# Editing an antibody against VV2750, side chain by side chain

The target is UPF0231 protein VV2750 from Vibrio vulnificus: MDYEFKKNILDGHYYCHCSMDHEIVGRWVQEEIGKESTKIAQVLALIVAARSNPTEELCLNGTEISLMICGDEVTVQDNALLHSYELEAESEFELYDCESVACCGLEDFEQLIQQWQLFVRR

The starting binder is an antibody Fv: VH: EVQLVQSGAEVKKPGSSVKVSCKASGGDFKFNIFSWVRQAPGQGLEWMGGILPYLDTPNYAQKFQGRVTITADESTSTAYMELSSLRSEDTAVYYCARQFFAATTSVSWGQGTLVTVSS VL: NFMLTQPHSVSESPGKTVTISCTRSSGKIGSGYYYWYQQRPGSAPTTVIYRNNKRASGVPDRFSGSIDSSSNSASLTISGLKTEDEADYYCQSSGKSLTDRVFGGGTKLTVL

The two are predicted to dock like this:
């Protein structure tokens, strides 16, 4: 997973663009976490907890996009997709979009978050 | 299985303080959120605040801000709730509850601690 | 933060089905996980449902949980009601911060 960070001088917003198949990870970083040091600290704590407790399924709900960590696998998922699996017991129709869910390794995810932290502290 | 054992019942005078303990056995103490919830006689559950020991970040319900202090001691696996400036309406059973933070697991509850505030 | 609204009381006969609602006042129901606690008189709460629809250990399969986007609510459903199910039931979700918890007002279930 490759990524690029930008600060837009015109609007002052911070952007995180992740490579193909991981676009929702970049959206999650910029939209759900942003530059808030408290949220970044919570995500980093979650990563440490996941390593110490690899059988635990750990979830951090966002407003629109949620994070899940189990073992060394990180899943970032649009909330609409998350709850369609739990609500539609009789429905066999599900739409999967690469921009609605992505998976990556825990080490790669940790590096992304640490680099984002450094970037937004400038 | 995680068990939570709370300190015993207390009788307090108005204006004093009470500190209730909640000792956890099992689990990974520092990565659990410990919540304090009280229940006045005949009333519902009222969240007072909670803490994640790893981050040492207590948060309090607005109603109790300034009167409640929530702490955790990892070395003894014990969470604490202290409520100051007690009044008669603080008479309640005080519960601790524990959940792995970012939780997909069940919540464990302590047995409760009756605090009676009377003159 | 938001509020969770439950009916004050519900009643139903043994063997029947009851559903207890928990309506979220703002924000989408799907932005959080919902928990259901059972409390018998004189006892601490115990967990019945976690993560919307998972039964806690030892909870009979006649207890089920669900969420519904259209009504913006979570629900606890108890089928095959037994007199032992008579208790207070509370829903709960997380609030804005990691440690925030939002409780519903509770529902007294009477089995007549």
């Amino acid at each position: 997973m490759d990524y690029e960070f930008k600060k837009n001088i015109l609007d002052g917003h911070y952007y995180c663009h992740c490579s193909m198949d991981h676009e929702i990870v970049g959206r999650w970083v910029q939209e759900e976490i942003g530059k808030e040091s408290t949220k970044i600290a919570q995500v980093l704590a979650l990563i440490v907890a996941a390593r110490s407790n690899p059988t635990e399924e750990l979830c951090l709900n966002g407003t629109e996009i949620s994070l899940m960590i189990c073992g060394d696998e990180v899943t970032v998922q649009d909330n609409a997709l998350l709850h369609s699996y739990e609500l539609e017991a009789e429905s066999e129709f599900e739409l999967y979009d690469c921009e609605s869910v992505a998976c990556c390794g825990l080490e790669d995810f940790e590096q992304l978050i640490q680099q984002w932290q450094l970037f937004v502290r400038r | 299985e995680v068990q939570l054992v709370q300190s015993g019942a207390e009788v307090k005078k108005p204006g004093s303080s009470v500190k209730v303990s909640c000792k956890a056995s099992g689990g990974d103490f520092k990565f659990n959120i410990f919540s304090w919830v009280r229940q006045a006689p005949g009333q519902g559950l009222e969240w007072m605040g909670g803490i994640l020991p790893y981050l040492d970040t207590p948060n309090y319900a607005q109603k109790f801000q300034g009167r409640v202090t929530i702490t955790a001691d990892e070395s003894t696996s014990t969470a604490y709730m202290e409520l100051s400036s007690l009044r008669s309406e603080d008479t309640a059973v005080y519960y601790c509850a524990r959940q792995f933070f970012a939780a997909t697991t069940s919540v464990s509850w302590g047995q409760g601690t009756l605090v009676t505030v009377s003159s | 933060n938001f509020m969770l609204t439950q009916p004050h009381s519900v009643s139903e006969s043994p063997g029947k089905t009851v559903t207890i609602s928990c309506t979220r006042s703002s924000g989408k129901i799907g932005s959080g996980y919902y928990y259901w606690y059972q409390q018998r008189p004189g006892s601490a709460p115990t967990t019945v449902i976690y993560r919307n629809n998972k039964r806690a250990s030892g909870v009979p399969d006649r207890f089920s949980g669900s969420i519904d986007s259209s009504s913006n609510s979570a629900s606890l459903t108890i089928s095959g009601l037994k007199t032992e199910d008579e208790a207070d039931y509370y829903c709960q979700s997380s609030g804005k911060s990691l440690t925030d918890r939002v409780f519903g007002g509770g529902t007294k279930l009477t089995v007549l």

Binder residues are marked HC (heavy chain) or LC (light chain) and numbered sequentially along each chain. All structures here are generated by a model, and all effects on binding are predicted from them rather than measured.

The site includes a target helix carrying Gln42, Ala45, Leu46 and Ala49, a loop with acidic Glu56 and Glu57, and a strand running from Leu58 to Asn61. Another helix presents His83. At the start, the HC loops cover the first helix, with CDR-H3 reaching across to the strand. The LC meets the strand too, along with target Gln42, Glu57 and His83.

Each design is built on the best so far, called the reference, and compared with it.

## Design 1

Q: What happens on changing HC phenylalanine 101 to leucine, in CDR-H3?

A: The edit is predicted to be damaging and is dropped. Phenylalanine rests against target Ala45, Leu46 and Ala49. Leucine trades Ala45 for Leu58, the pose shifts, and neighbouring HC Phe100 loses some packing. A flat ring may suit this helix better than a branched side chain.

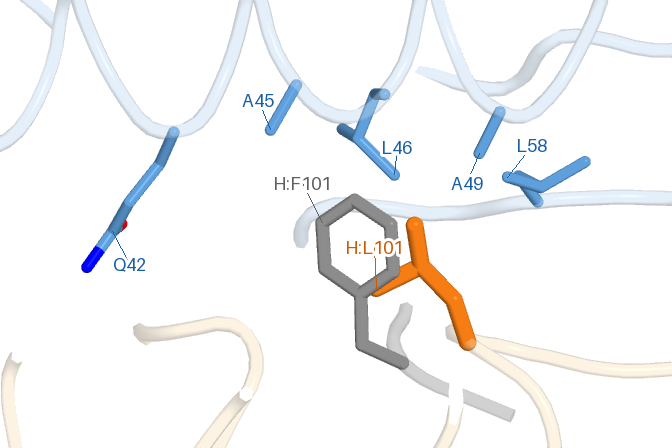
HC phenylalanine 101 (gray) to leucine (orange), with target Ala45, Leu46, Ala49 and Leu58 in blue. Each close-up shows one of several predicted models, with close polar atoms joined by dashes; the description keeps to bonds found in a majority of the models.

## Design 2

Q: What about combining HC phenylalanine 31 to tryptophan, HC phenylalanine 100 to glutamine, HC alanine 102 to asparagine and LC serine 31 to glutamine?

A: The predicted loss is large, and the reference stays. The original HC residues cover target residues including Val48, Ala49, Leu58 and Cys59, while the LC serine only grazes the surface. The new design cannot be placed reliably on the target, so contacts cannot tell us which edit is responsible.

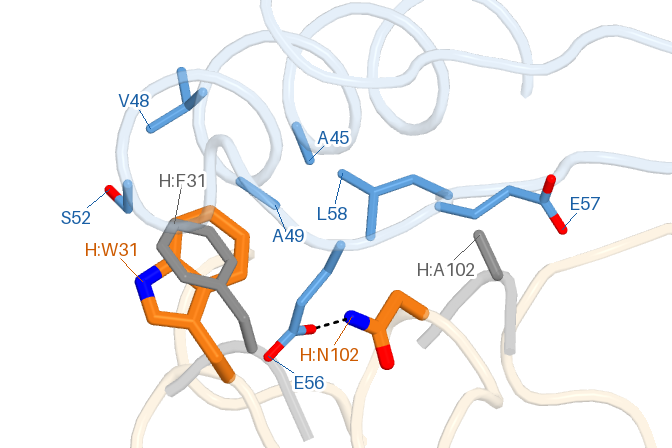
HC phenylalanine 31 to tryptophan and HC alanine 102 to asparagine, with target Val48, Ala49 and Leu58.

## Design 3

Q: How does LC arginine 51 to asparagine, in CDR-L2, fare?

A: It is slightly inferior by the score and is not kept. Arginine forms a salt bridge with target Glu57, whereas the shorter, neutral asparagine finds no lasting partner. The charge pair seems to help modestly.

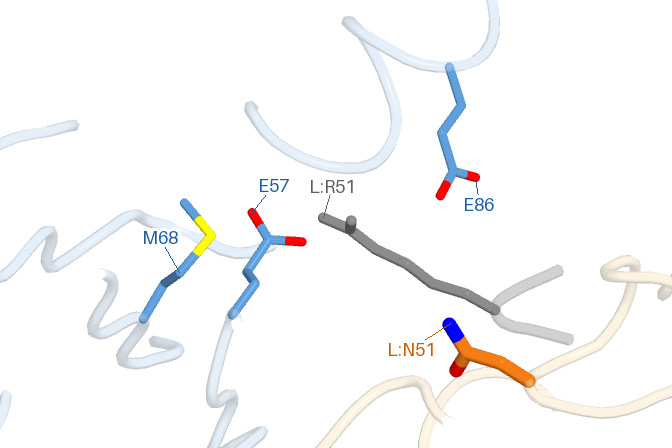
LC arginine 51 to asparagine, with target Glu57, Met68 and Glu86.

## Design 4

Q: What follows from HC alanine 102 to glycine?

A: This is a predicted gain and becomes the reference. Removing the methyl group gives up packing against target Leu58 and Cys59, but the backbone hydrogen bond to Cys59 survives. The contacts alone do not explain the gain. Glycine's small size and flexibility may let the loop meet the strand with less strain.

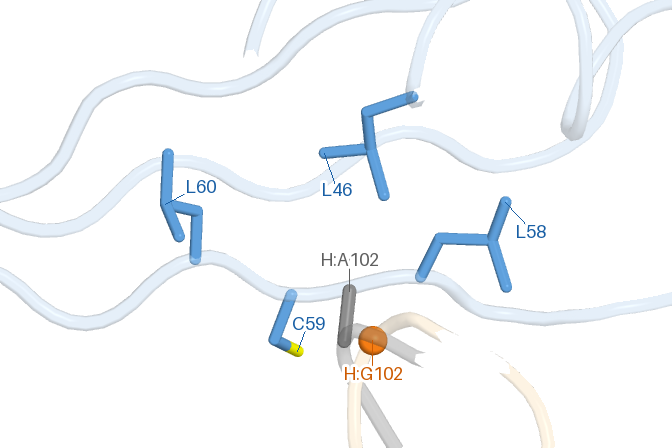
HC alanine 102 to glycine, with target Leu58, Cys59 and Leu60.

## Design 5

Q: What does LC asparagine 52 to arginine do?

A: The predicted effect is neutral, so asparagine stays. The old side chain skims target His83, and the new one skims Leu82 and Glu86. The added positive charge forms no steady salt bridge, which may be why it changes little.

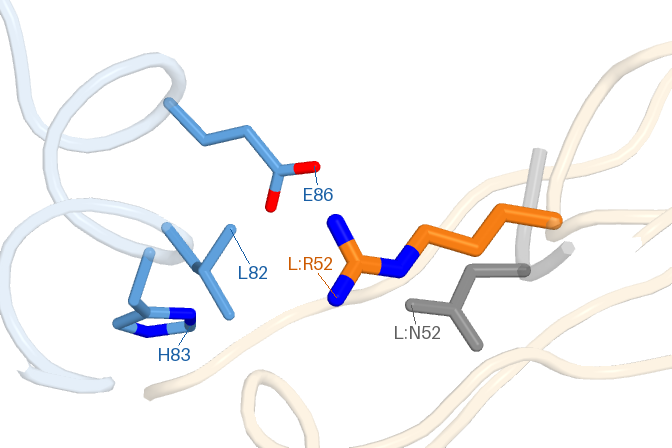
LC asparagine 52 to arginine, with target Leu82, His83 and Glu86.

## Design 6

Q: How does HC phenylalanine 101 to tyrosine compare?

A: This design is expected to be a stronger binder and takes over as the reference. The ring still lies against target Ala45 and Leu46, and the residue now hydrogen bonds to the backbone of Gln42. The added hydroxyl plausibly anchors the ring without sacrificing its packing.

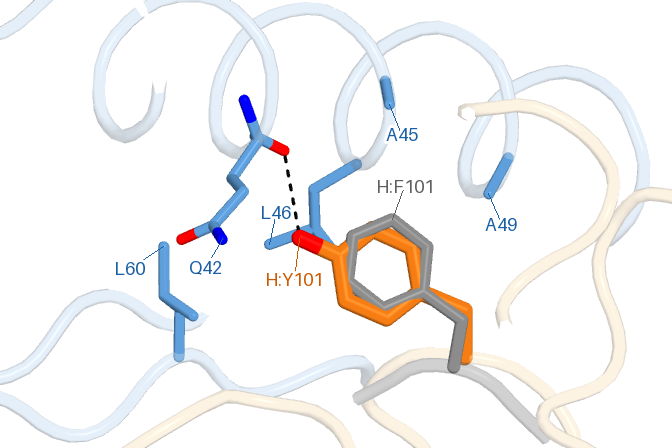
HC phenylalanine 101 to tyrosine, with target Gln42, Ala45 and Leu46.

## Design 7

Q: And LC glycine 32 to glutamine, in CDR-L1?

A: The edit is predicted to be tolerated, with no gain, so the reference holds. Glycine brushes target Asn61, and glutamine extends that faint contact to His83. There appears to be room here, but little for glutamine to grip.

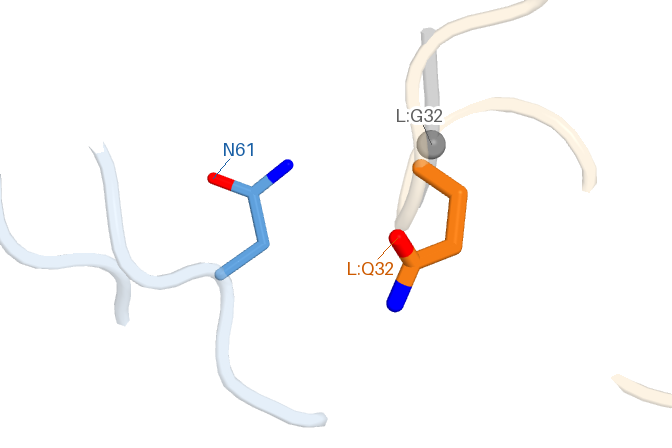
LC glycine 32 to glutamine, with target Asn61.

## Design 8

Q: What comes of HC phenylalanine 31 to valine, in CDR-H1?

A: The designs are about level by the score, and phenylalanine stays. Valine still covers target Val48 and Ala49. It lets go of target Ser52, which HC Asp28 picks up. A smaller hydrophobic group seems sufficient for this patch.

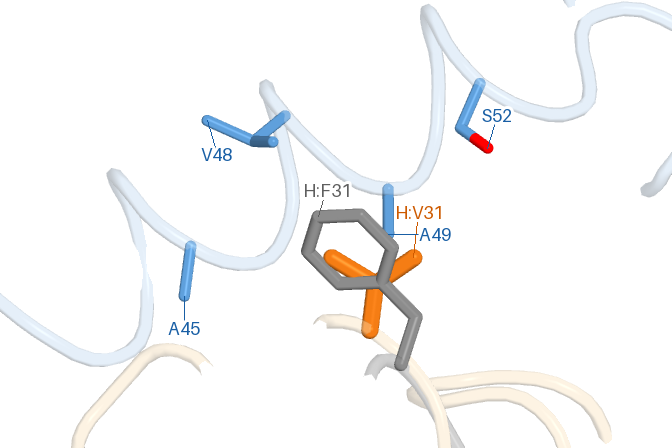
HC phenylalanine 31 to valine, with target Val48, Ala49 and Ser52.

## Design 9

Q: What is the effect of LC tyrosine 33 to phenylalanine?

A: Little change is predicted, and the reference stands. Tyrosine has only glancing contact with target Cys59, Asn61 and Leu82. Without the hydroxyl, the ring settles against Cys59, Asn61 and His83, yet this closer packing brings no clear benefit.

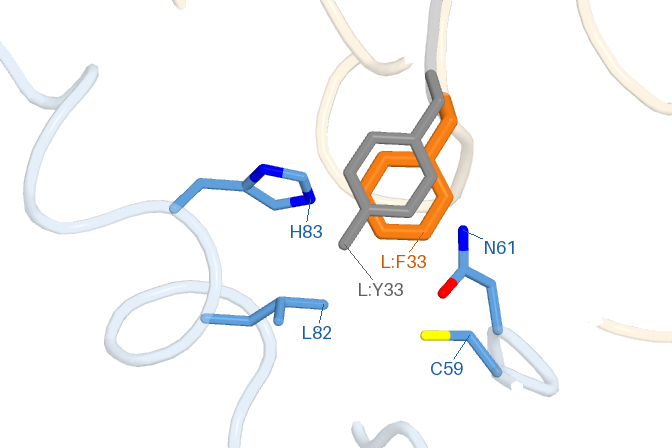
LC tyrosine 33 to phenylalanine, with target Cys59, Asn61, Leu82 and His83.

## Design 10

Q: How does HC tyrosine 101 to isoleucine fare?

A: The predicted effect is negative, so tyrosine remains. Isoleucine keeps contact with target Ala45 and Leu46, but its side chain cannot hydrogen bond to the Gln42 backbone. Together with the earlier leucine, this suggests that hydrophobic bulk alone cannot replace an aromatic ring here.

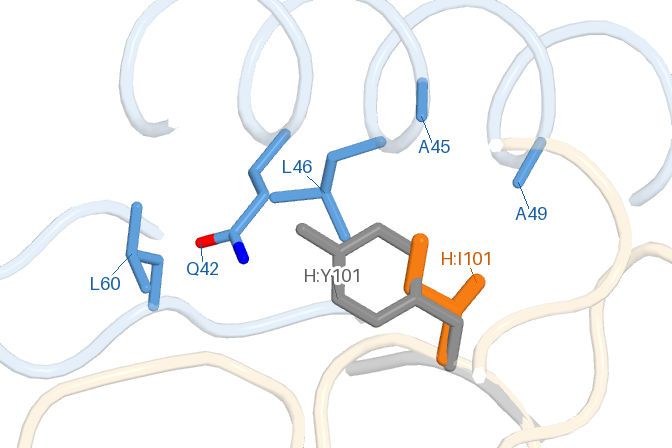
HC tyrosine 101 to isoleucine, with target Gln42, Ala45 and Leu46.

## Design 11

Q: What about HC alanine 103 to serine, further along CDR-H3?

A: The edit is predicted to be neutral and is set aside. Packing against target Glu56 gives way to a hydrogen bond with it. The exchange may be even because polar groups must give up water to pair with each other.

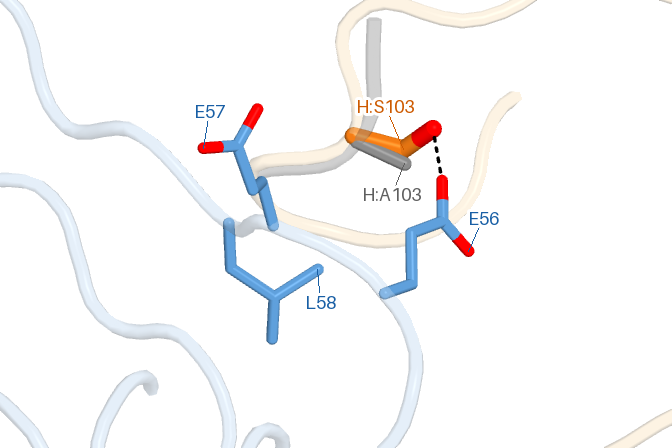
HC alanine 103 to serine, with target Glu56, Glu57 and Leu58.

## Design 12

Q: What happens with HC glycine 102 to leucine?

A: A much weaker binder is expected, and glycine stays. Leucine preserves the backbone bond to target Cys59 and adds packing against Leu46, Cys59 and Leu60. However, HC Phe31, Phe100 and Ala103 lose their contacts with target Ser52, Ala49 and Glu56, respectively. Since glycine also outranks alanine, bulk here probably disturbs how the loop sits.

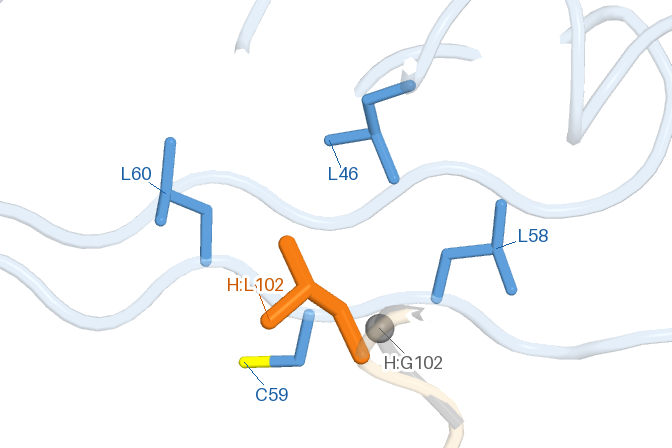
HC glycine 102 to leucine, with target Leu46, Cys59 and Leu60.

## Design 13

Q: How do HC aspartate 28 to serine, HC threonine 105 to glutamine, LC serine 31 to threonine and LC tyrosine 33 to threonine fare together?

A: They give a predicted loss, and none is kept. The original residues all touch the target only lightly. Afterwards, LC Thr31 leans on target Thr63 and LC Thr33 hydrogen bonds to Asn61. HC Gln105 grazes target Asn53 and Glu56, and HC Ser28 has no stable partner. These contacts do not explain the loss or single out an edit.

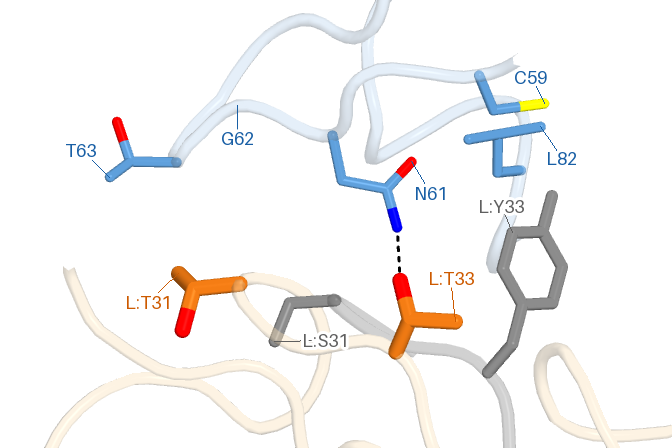
LC serine 31 to threonine and LC tyrosine 33 to threonine, with target Cys59, Asn61 and Thr63.

## Design 14

Q: What about combining HC tyrosine 54 to isoleucine, HC alanine 103 to serine, LC glycine 30 to leucine and LC tyrosine 33 to phenylalanine?

A: The design is slightly superior by the score, and all its edits enter the reference. Faint CDR-L1 contacts become firmer: LC Leu30 lies against target Asn79, Ala80 and His83, with a backbone hydrogen bond to His83, while LC Phe33 covers Cys59, Asn61, Leu82 and His83. Nearby, LC Lys28 gains a salt bridge to target Glu64, and LC Ser31 bonds to the Thr63 backbone.

HC Ser103 again bonds to target Glu56, while HC Ile54, in CDR-H2, mostly gives up tyrosine's contact with Ala45. Fuller CDR-L1 packing is a plausible cause, but no single edit can take the credit.

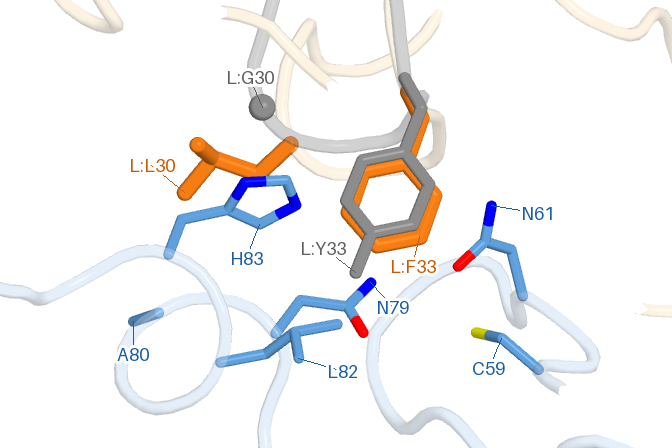
LC tyrosine 33 to phenylalanine and LC glycine 30 to leucine, with target Asn61, Asn79, Ala80 and His83.

## Design 15

Q: What does HC phenylalanine 100 to lysine do?

A: It is predicted to be damaging, so the reference holds. The ring spans target Ala49, Asn53 and Leu58. Lysine instead forms a salt bridge with target Glu56, which loses its bond to HC Ser103. The charge pair apparently cannot make up for what is lost.

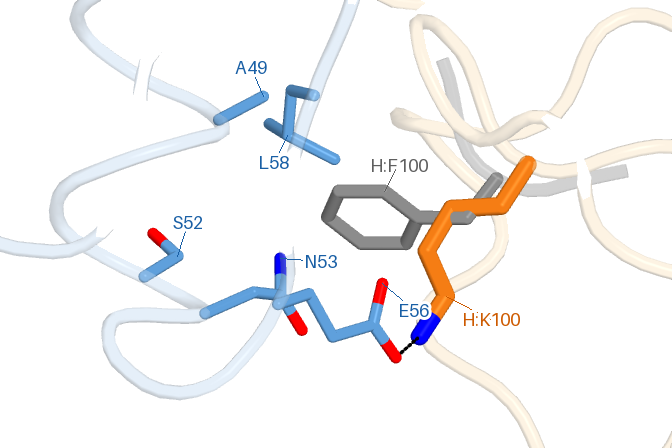
HC phenylalanine 100 to lysine, with target Ala49, Asn53, Glu56 and Leu58.

## Design 16

Q: And HC phenylalanine 100 to proline?

A: The predicted effect is negative, and phenylalanine stays. Proline makes no lasting contact with the target, and the bond from HC Ser103 to target Glu56 disappears again. Both replacements point to the value of a ring spanning helix and strand, though proline may also constrain the loop.

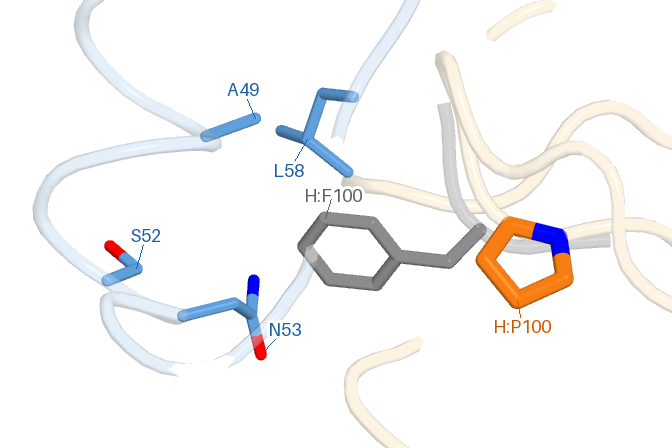
HC phenylalanine 100 to proline, with target Ala49, Asn53 and Leu58.

## Design 17

Q: What comes of HC tyrosine 101 to leucine, LC leucine 30 to aspartate, LC serine 31 to glutamine and LC asparagine 53 to isoleucine?

A: The design is inferior by the score and is not adopted. HC Leu101 stays on the helix but lacks the bond to target Gln42, and LC Asp30 loses Ala80. LC Gln31 keeps serine's contacts with target Thr63, while LC Ile53 exchanges a brush with Tyr85 for packing against Leu87. The result fits the earlier losses at HC 101, though the other edits may contribute.

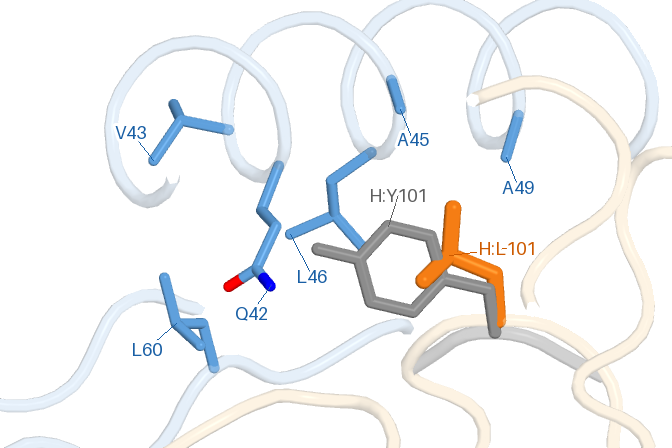
HC tyrosine 101 to leucine, with target Gln42, Ala45, Leu46 and Ala49.

## What this target wants from a binder

The best overall is design 14: VH: EVQLVQSGAEVKKPGSSVKVSCKASGGDFKFNIFSWVRQAPGQGLEWMGGILPILDTPNYAQKFQGRVTITADESTSTAYMELSSLRSEDTAVYYCARQFYGSTTSVSWGQGTLVTVSS VL: NFMLTQPHSVSESPGKTVTISCTRSSGKILSGFYYWYQQRPGSAPTTVIYRNNKRASGVPDRFSGSIDSSSNSASLTISGLKTEDEADYYCQSSGKSLTDRVFGGGTKLTVL

It is expected to be a far stronger binder than the start, and its interface is modelled with confidence. It carries forward HC Ile54, Tyr101, Gly102 and Ser103, plus LC Leu30 and Phe33.

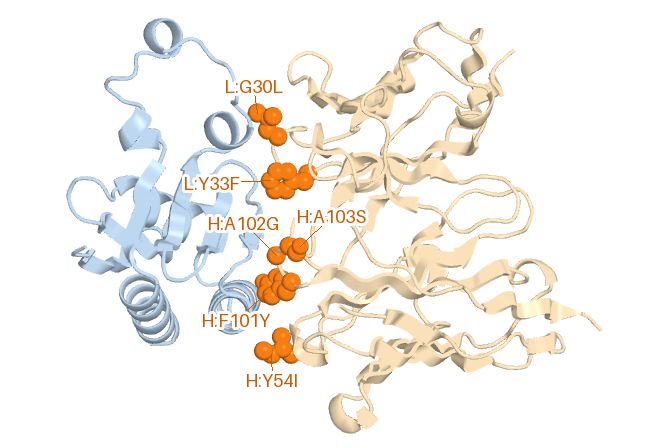
The final complex, with the target pale blue, the binder pale orange and side chains that differ from the start as orange spheres.

The clearest preferences lie in CDR-H3. The predictions favor phenylalanine at HC 100 to span target Ala49 and Leu58, tyrosine at HC 101 to cover the helix and bond to the Gln42 backbone, and glycine at HC 102 to pair with the Cys59 backbone.

Around that core, they favor a hydrophobic residue at HC 31, where phenylalanine and valine do equally well, and mildly prefer LC Arg51 opposite target Glu57. Hydrophobic LC Leu30 and Phe33 near target His83 are favored only slightly, as part of a combination.

The predictions argue against bulk at HC 102, aliphatic replacements at HC 101 and giving up the ring at HC 100, even when the replacement makes new contacts of its own.